# Tuning a minibinder against a DUF2793 domain-containing protein

The target is a DUF2793 domain-containing protein: MAISNGPNLGIMANGALGDQHYNQFMAFLRAVDGLLMGHAKSATTTAQPASPADGDLYVLPASPTGTNWSGQGQRVARYSSVATAWEFFAPKKGWTLSVEDTNSTYWYDGSAWKFLRGYGTTANRPAASAALVGGQYFDTTLGKPIWSTGSAWVDATGATV

The starting minibinder, our first reference: SHHHEVEIFYELVEIDGEEYYRVRFYINGNKLVGLIPVDSSDEEVDEVLQYLLYQIMDIAQNQ

Modelled complex:
């Protein structure tokens, strides 16, 4: 019996667990696929979505709200339609995820997920304090890259922009 | 993400007269192996799989 691949995963050559463990192994494969190769829909959404789709992945801010998201700040949340449940993963320092809604990458610094790099208009900048020190934003309104000091965005000369 | 070369194998094996489900994970030239006795409880299976997940993430983040 073969198990279907996720992206870039090899096919299992042999394996039939009973229903009891098959679902656990499939949930594990989906977690690997989501965390290793997936991308989060958002890193700034605070309210739990009402109608998540299977495999939806979020980087949770410090104080998310919702029946399942409350108390799960800074975790990575994945919705499984198979389990009809949210699954939460505590990150380790250095975990990195691509984020769809802001065309960005986030990095976990050991305490918080920080904006590492991305692009957009001046109006759509993350707060400099929400970015990693040295995190980069290409500001399309200014037409140039800027970097976070942890408290301000600066250009290549170090001037606050 | 980065170009991760990933293969996962899940297979029934016998080692020293005992049966296991063997999970072999290959990522970027690294090999991880988990062994799950076939009579494991759900909790024991979850512990092994969670361990493997975090080991996989550790390898991916340090490569």
């Amino acid at each position: 019996m073969a198990i279907s691949n996720g992206p870039n995963l090899g096919i299992m050559a042999n394996g039939a667990l009973g229903d009891q463990h098959y679902n656990q192994f499939m949930a594990f494969l989906r977690a690997v696929d989501g965390l290793l190769m997936g991308h989060a829909k958002s890193a700034t959404t605070t309210a739990q979505p009402a109608s998540p789709a299977d495999g939806d992945l979020y980087v949770l801010p410090a104080s998310p709200t919702g029946t399942n998201w409350s108390g799960q700040g800074q975790r990575v949340a994945r919705y499984s339609s198979v389990a009809t449940a949210w699954e939460f993963f505590a990150p380790k320092k250095g975990w990195t995820l691509s984020v769809e809604d802001t065309n960005s990458t986030y990095w976990y610094d050991g305490s918080a997920w920080k904006f590492l790099r991305g692009y957009g208009t001046t109006a759509n900048r993350p707060a400099a304090s929400a970015a990693l020190v040295g995190g980069q934003y290409f500001d399309t309104t200014l037409g140039k890259p800027i970097w976070s000091t942890g408290s301000a965005w600066v250009d290549a000369t170090g001037a606050t922009v | 993400s980065h170009h991760h070369e990933v293969e996962i194998f899940y297979e029934l094996v016998e080692i020293d007269g005992e049966e296991y489900y063997r999970v072999r994970f290959y990522i970027n030239g690294n090999k991880l192996v988990g062994l799950i006795p076939v009579d494991s409880s759900d909790e024991e299976v979850d512990e092994v799989l969670q361990y493997l997940l975090y080991q996989i993430m550790d390898i991916a983040q340090n490569q």

Every structure and binding outcome here is a computer prediction, not a measurement.

## 1. Positions 11 and 46

This variant changes E to Q at position 11 and D to E at position 46. The binder's E11, on the first strand, only grazes target N14, while its D46, on the helix, hydrogen-bonds to target Q24.

What are these mutations likely to do to binding? Likely nothing, so the reference stays. Binder Q11 finds no lasting partner, and E46 keeps the bond to target Q24, which seems to accept either length of acidic side chain.

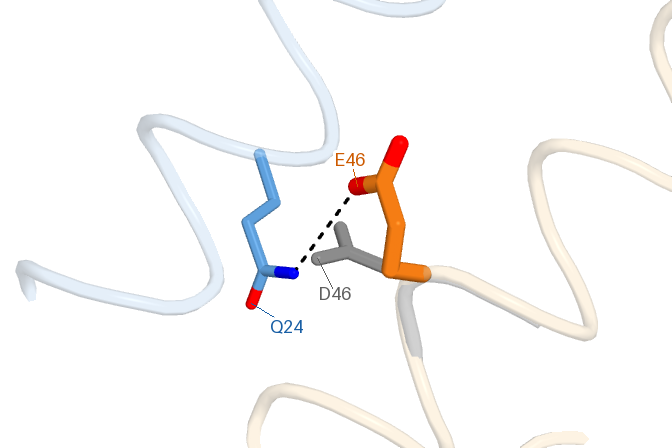
D to E at position 46 beside target Q24, with the old side chain gray, the new one orange and the target blue. Each close-up shows one of several predicted models, with close polar atoms joined by dashes; a bond that most other predictions lack is treated as absent in the text.

## 2. Positions 10 and 25

Next come Y to L at position 10 and F to V at position 25. On the binder's first strand, Y10 rests against target L17 and F25. On its second strand, the binder's own F25 meets target V32.

What does the pair do to predicted affinity? It raises it greatly, and this variant becomes the reference. Binder L10 sits against target M12 and F25, V25 has no stable contact, and Y54 gains packing against target A90. Smaller hydrophobic side chains may let the sheet settle more comfortably, though neither mutation can be credited alone.

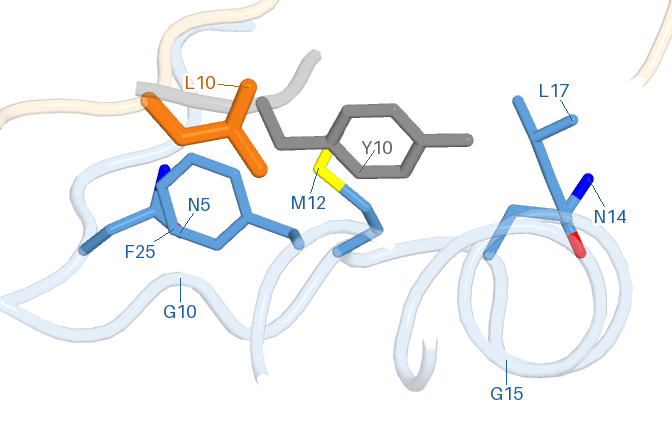
Y to L at position 10, with target residues including M12, L17 and F25.

## 3. Position 45

The mutation is V to A at position 45, where the binder's helix touches target H21 and Q24.

Is the result expected to bind worse than the reference? No, it is predicted to bind better, and it becomes the new reference. Binder A45 touches only target H21. Hydrogen bonds to target Q24 disappear, while binder S40 gains one to H21 and binder Y21 reaches target Q20. The small methyl group may allow a closer fit around the target's histidine.

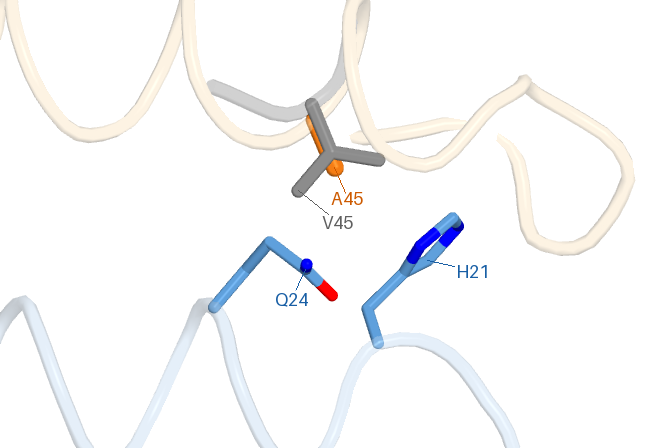
V to A at position 45, beside target H21 and Q24.

## 4. Position 10

This variant changes L to M at position 10. In the current reference, the leucine lies against target F25.

Is the variant a stronger predicted binder? No, it is about equivalent, and leucine stays. Methionine meets the same ring, suggesting that either medium-sized hydrophobic side chain can cover this patch.

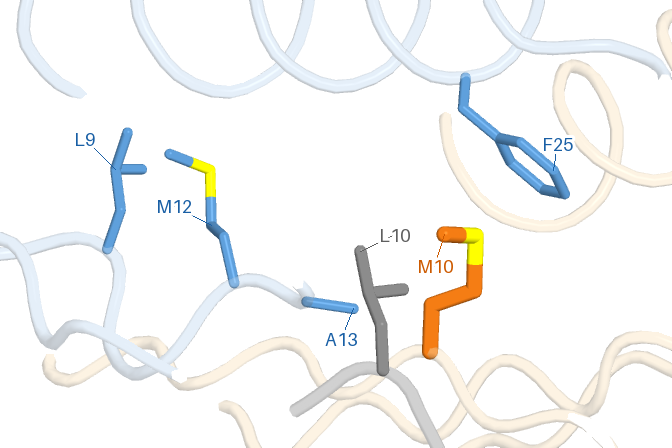
L to M at position 10, among target L9, M12, A13 and F25.

## 5. Position 4

In the loop near the binder's N terminus, H4 leans on target L36. The mutation is H to Y at position 4.

What is that likely to do to binding? Probably very little, so the reference holds. Tyrosine also leans on target L36, and binder V38 picks up target Q20. One flat ring apparently serves as well as the other here.

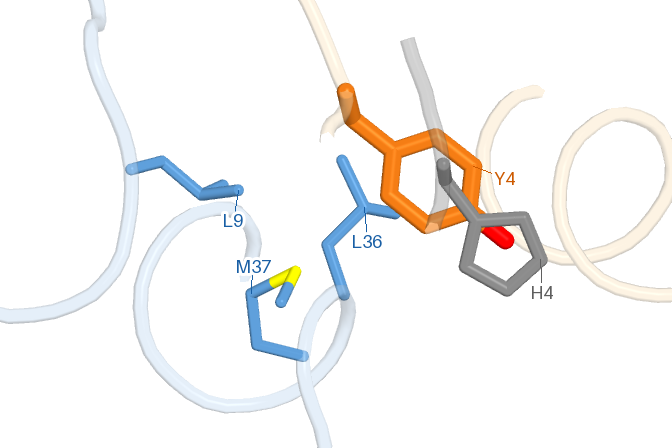
H to Y at position 4, near target L9, L36 and M37.

## 6. Positions 2 and 27

Here H to L at position 2 joins I to L at position 27. The binder's loop residue H2 has no regular partner, and I27, on its second strand, just brushes target L36.

What happens to computed affinity? It stays about level, and neither mutation is kept. Binder L2 remains unengaged, while L27 meets target L36 more fully. Elsewhere, binder V38 gains a backbone hydrogen bond to target Q20, and S40 loses its side-chain bond to target H21. These small changes may cancel.

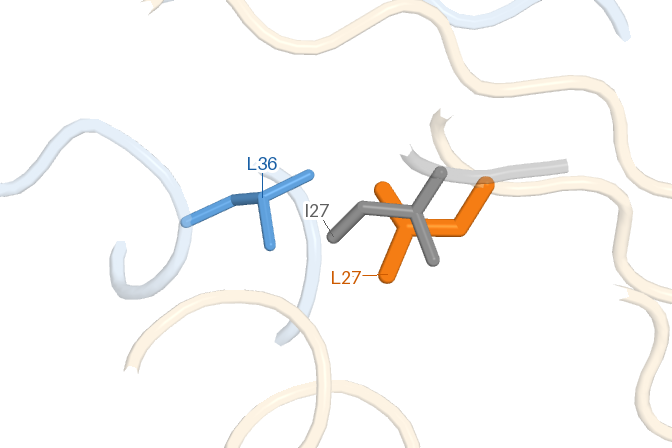
I to L at position 27, beside target L36.

## 7. Position 54

This variant changes Y to S at position 54, on the helix. The tyrosine hydrogen-bonds to the backbone of target A90 and lays its ring against target K92 and W95.

Is this a worse binder than the reference in the predictions? Yes, far worse, so tyrosine stays. Serine loses the bond and scarcely reaches target K92 and W95, and binder H4 comes off target L36. Serine has a hydroxyl too, but is probably too short to replace either the bond or the packing.

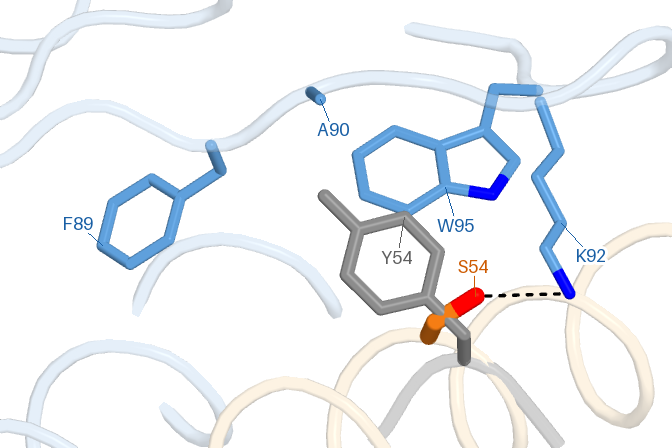
Y to S at position 54, with target F89, A90, K92 and W95.

## 8. Position 54 again

Now the mutation is Y to F at position 54. It removes the hydroxyl from the ring that sits by target A90, K92 and W95.

Is this variant predicted to be stronger than the reference? No, much weaker, and it is set aside. Phenylalanine still meets target K92 and W95 but cannot bond to the A90 backbone, and new contacts along the binder's strands do not compensate. Together with serine, this suggests that the site needs a hydroxyl held out at the full reach of a ring.

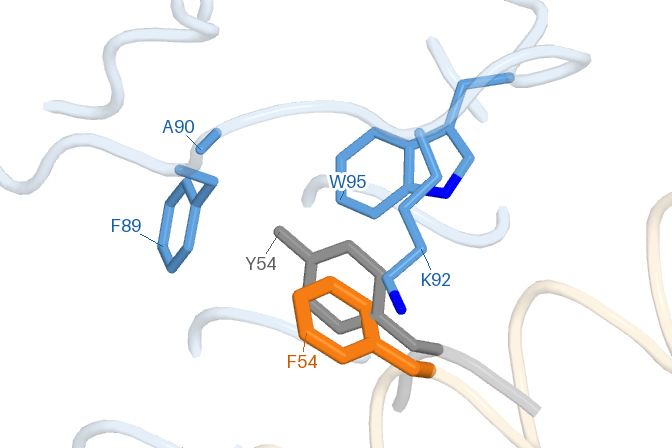
Y to F at position 54, with target F89, A90, K92 and W95.

## 9. Positions 2 and 23

This variant combines H to E at position 2 with V to I at position 23. Binder H2 makes no lasting contact, and V23, on the second strand, lightly touches target F25 and F28.

What is the likely effect on binding? Next to none, so the reference is unchanged. Binder E2 stays free, I23 settles against target F25, and V38 reaches target Q20. The extra carbon may add little because other binder residues already cover that phenylalanine.

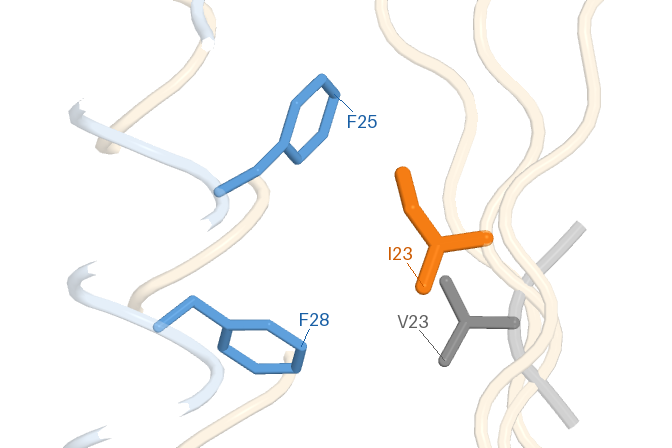
V to I at position 23, beside target F25 and F28.

## 10. Position 56

The mutation is I to F at position 56, where the binder's helix contacts target F28 and L36.

What does it do to modelled affinity? It reduces it, and isoleucine stays. The new ring touches target V32 and L36 but leaves F28. Binder V25 picks up target F28, while V6 loses target L36. The patch is hydrophobic, so the likely problem is shape: a broad, rigid ring may disturb the packing around it.

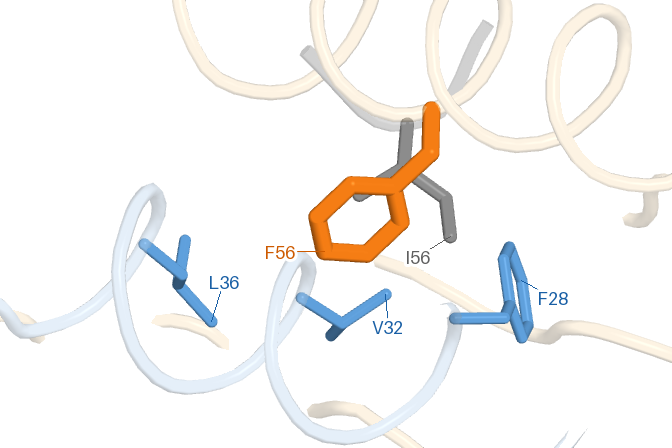
I to F at position 56, among target F28, V32 and L36.

## 11. Positions 8 and 42

Here I to Y at position 8 comes with D to T at position 42. Binder I8, on the first strand, nestles among target L9, F28, L29 and V32. On the helix, D42 hydrogen-bonds to target H21 and touches target Q24.

Should we expect worse binding than the reference? Yes, the prediction is worse, and both mutations are dropped. The binder shifts on the target, with Y8 losing target L9 and T42 losing the bond to target H21. A bulky, polar-tipped ring may fit poorly in that hydrophobic cluster, but this variant cannot separate the two effects.

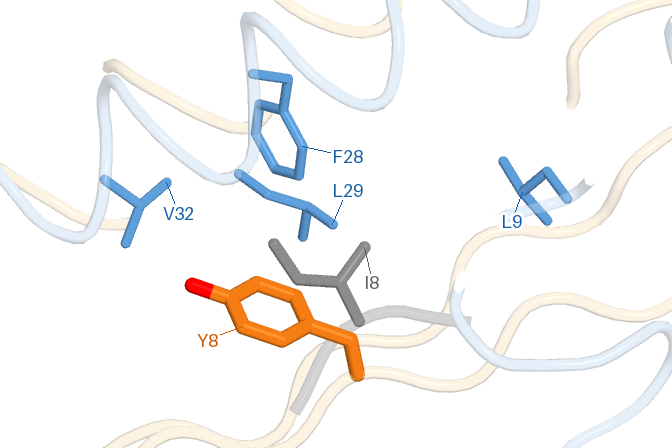
I to Y at position 8, among target L9, F28, L29 and V32.

## 12. Position 40

This variant changes S to A at position 40. The serine, in a binder loop, makes both backbone and side-chain hydrogen bonds with target H21.

Does alanine give a stronger predicted binder? No, a comparable one, so the reference remains. The backbone bond survives without the hydroxyl, which suggests that the side-chain bond is dispensable.

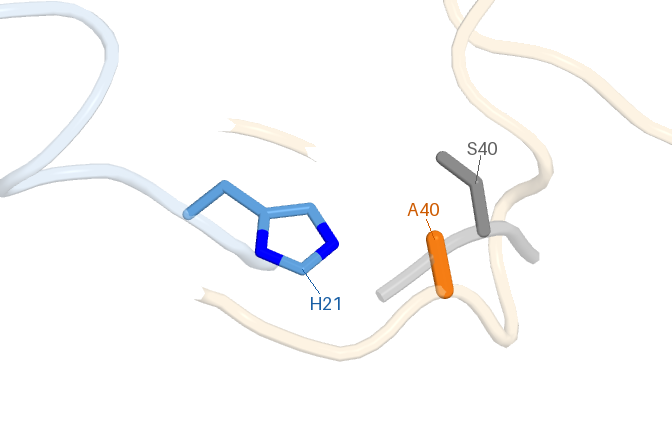
S to A at position 40, beside target H21.

## 13. Positions 42 and 52

Both mutations lie on the helix: D to S at position 42 and L to V at position 52. Binder D42 bonds to target H21 and touches Q24, while binder L52 rests on target F28.

What are they likely to do to binding? Little or nothing, and neither is carried forward. Binder S42 loses the bond but still touches target Q24, and V52 still reaches target F28. Nearby contacts reshuffle around target F25 and F28, perhaps making up for the shorter side chains.

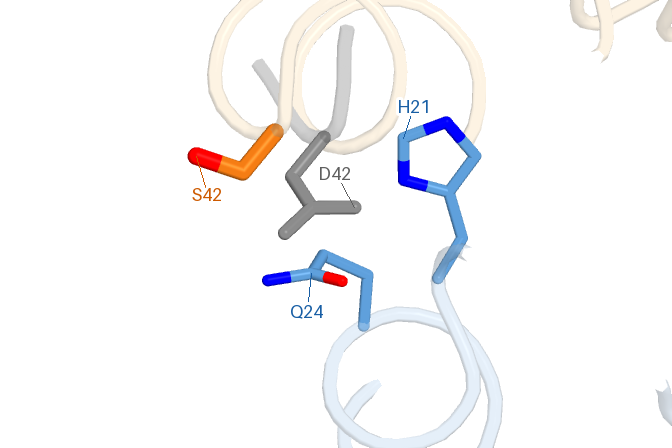
D to S at position 42 in the double mutant, beside target H21 and Q24.

## 14. Position 42 alone

Now D to S at position 42 appears by itself, again replacing the aspartate that contacts target H21 and Q24.

What does this do to predicted affinity? It leaves it about where it was, and aspartate stays. Serine gives up the bond to target H21 and only skims Q24, while binder S40 gains a backbone bond to target Q20. Neither the charge nor the hydrogen bond at position 42 appears essential.

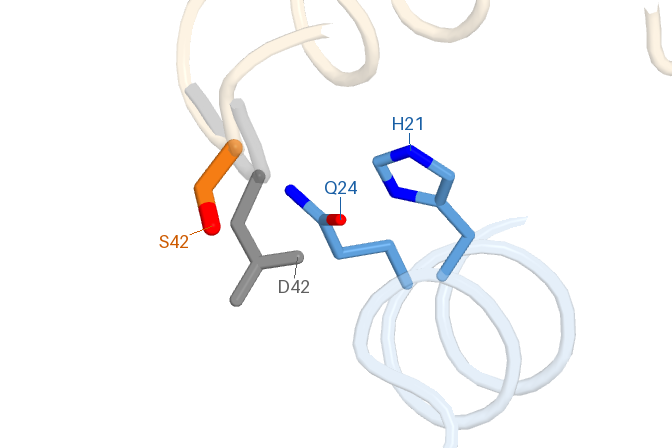
D to S at position 42 alone, beside target H21 and Q24.

## 15. Positions 40 and 56

This variant pairs S to T at position 40 with I to Y at position 56. Binder S40 hydrogen-bonds to target H21, and I56 lies against target F28 and L36.

Is predicted binding worse than for the reference? Yes, by a wide margin, so neither is kept. Binder T40 retains only the backbone bond, and Y56 trades target F28 for V32, just as phenylalanine does. That parallel points to the ring at position 56, possibly aggravated by a hydroxyl in hydrophobic surroundings, although threonine may contribute.

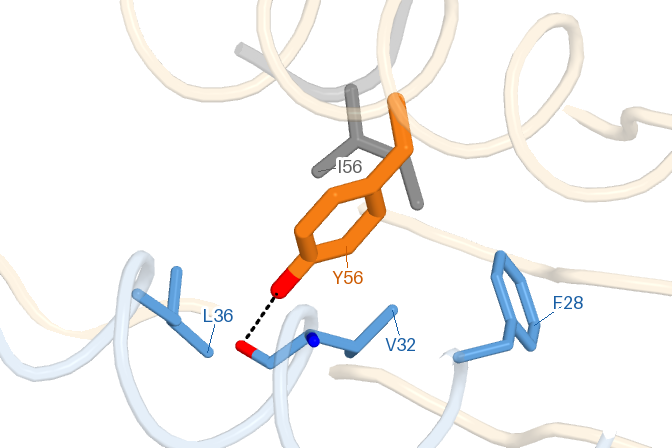
I to Y at position 56, among target F28, V32 and L36.

## 16. Positions 9 and 54

Here F to W at position 9 accompanies Y to F at position 54. Binder F9, on the first strand, grazes target N8. Binder Y54 bonds to the target's A90 backbone and contacts its K92 and W95.

Is this variant expected to bind more strongly than the reference? No, far more weakly, and the reference stands. Binder W9 has no settled contact, and F54 again keeps the packing without the bond. Since Y to F at position 54 causes a large predicted drop alone, the missing hydroxyl is probably explanation enough.

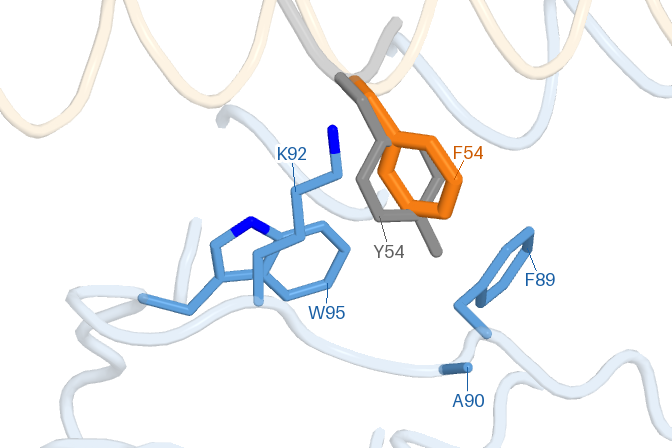
Y to F at position 54 in the double mutant, with target F89, A90, K92 and W95.

## What this target wants from a binder

The best design overall is variant 3: SHHHEVEIFLELVEIDGEEYYRVRVYINGNKLVGLIPVDSSDEEADEVLQYLLYQIMDIAQNQ

It carries Y to L at position 10, F to V at position 25 and V to A at position 45, and is predicted to bind far better than the start, with a confidently modelled interface.

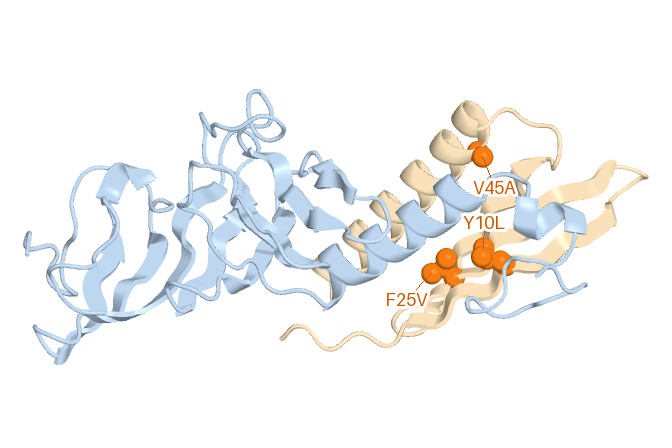
The final complex, with the target pale blue, the binder pale orange and the side chains that differ from the start as orange spheres.

The predictions favor hydrophobic cover for target F25, F28, L29, V32, L35 and L36. Much of it comes from binder I8 and L10 on the sheet and L49, L52, L53, I56 and M57 on the helix, although L49, L53 and M57 are never varied. Beside that patch, the clearest preference is for tyrosine at binder position 54, with its ring against target K92 and W95 and its hydroxyl bonded to the A90 backbone.

They also favor modest side chains on the binder: alanine at position 45, facing target H21, and leucine or methionine at 10 together with valine at 25. Binder positions 2, 4, 23, 27 and 52 tolerate the substitutions tried, as do 40 with alanine and 42 with serine.

For predicted binding, the changes to avoid are replacing the tyrosine at 54, putting an aromatic ring at 56 and, less certainly, putting tyrosine at 8. Isoleucine remains the favored choice at both 8 and 56.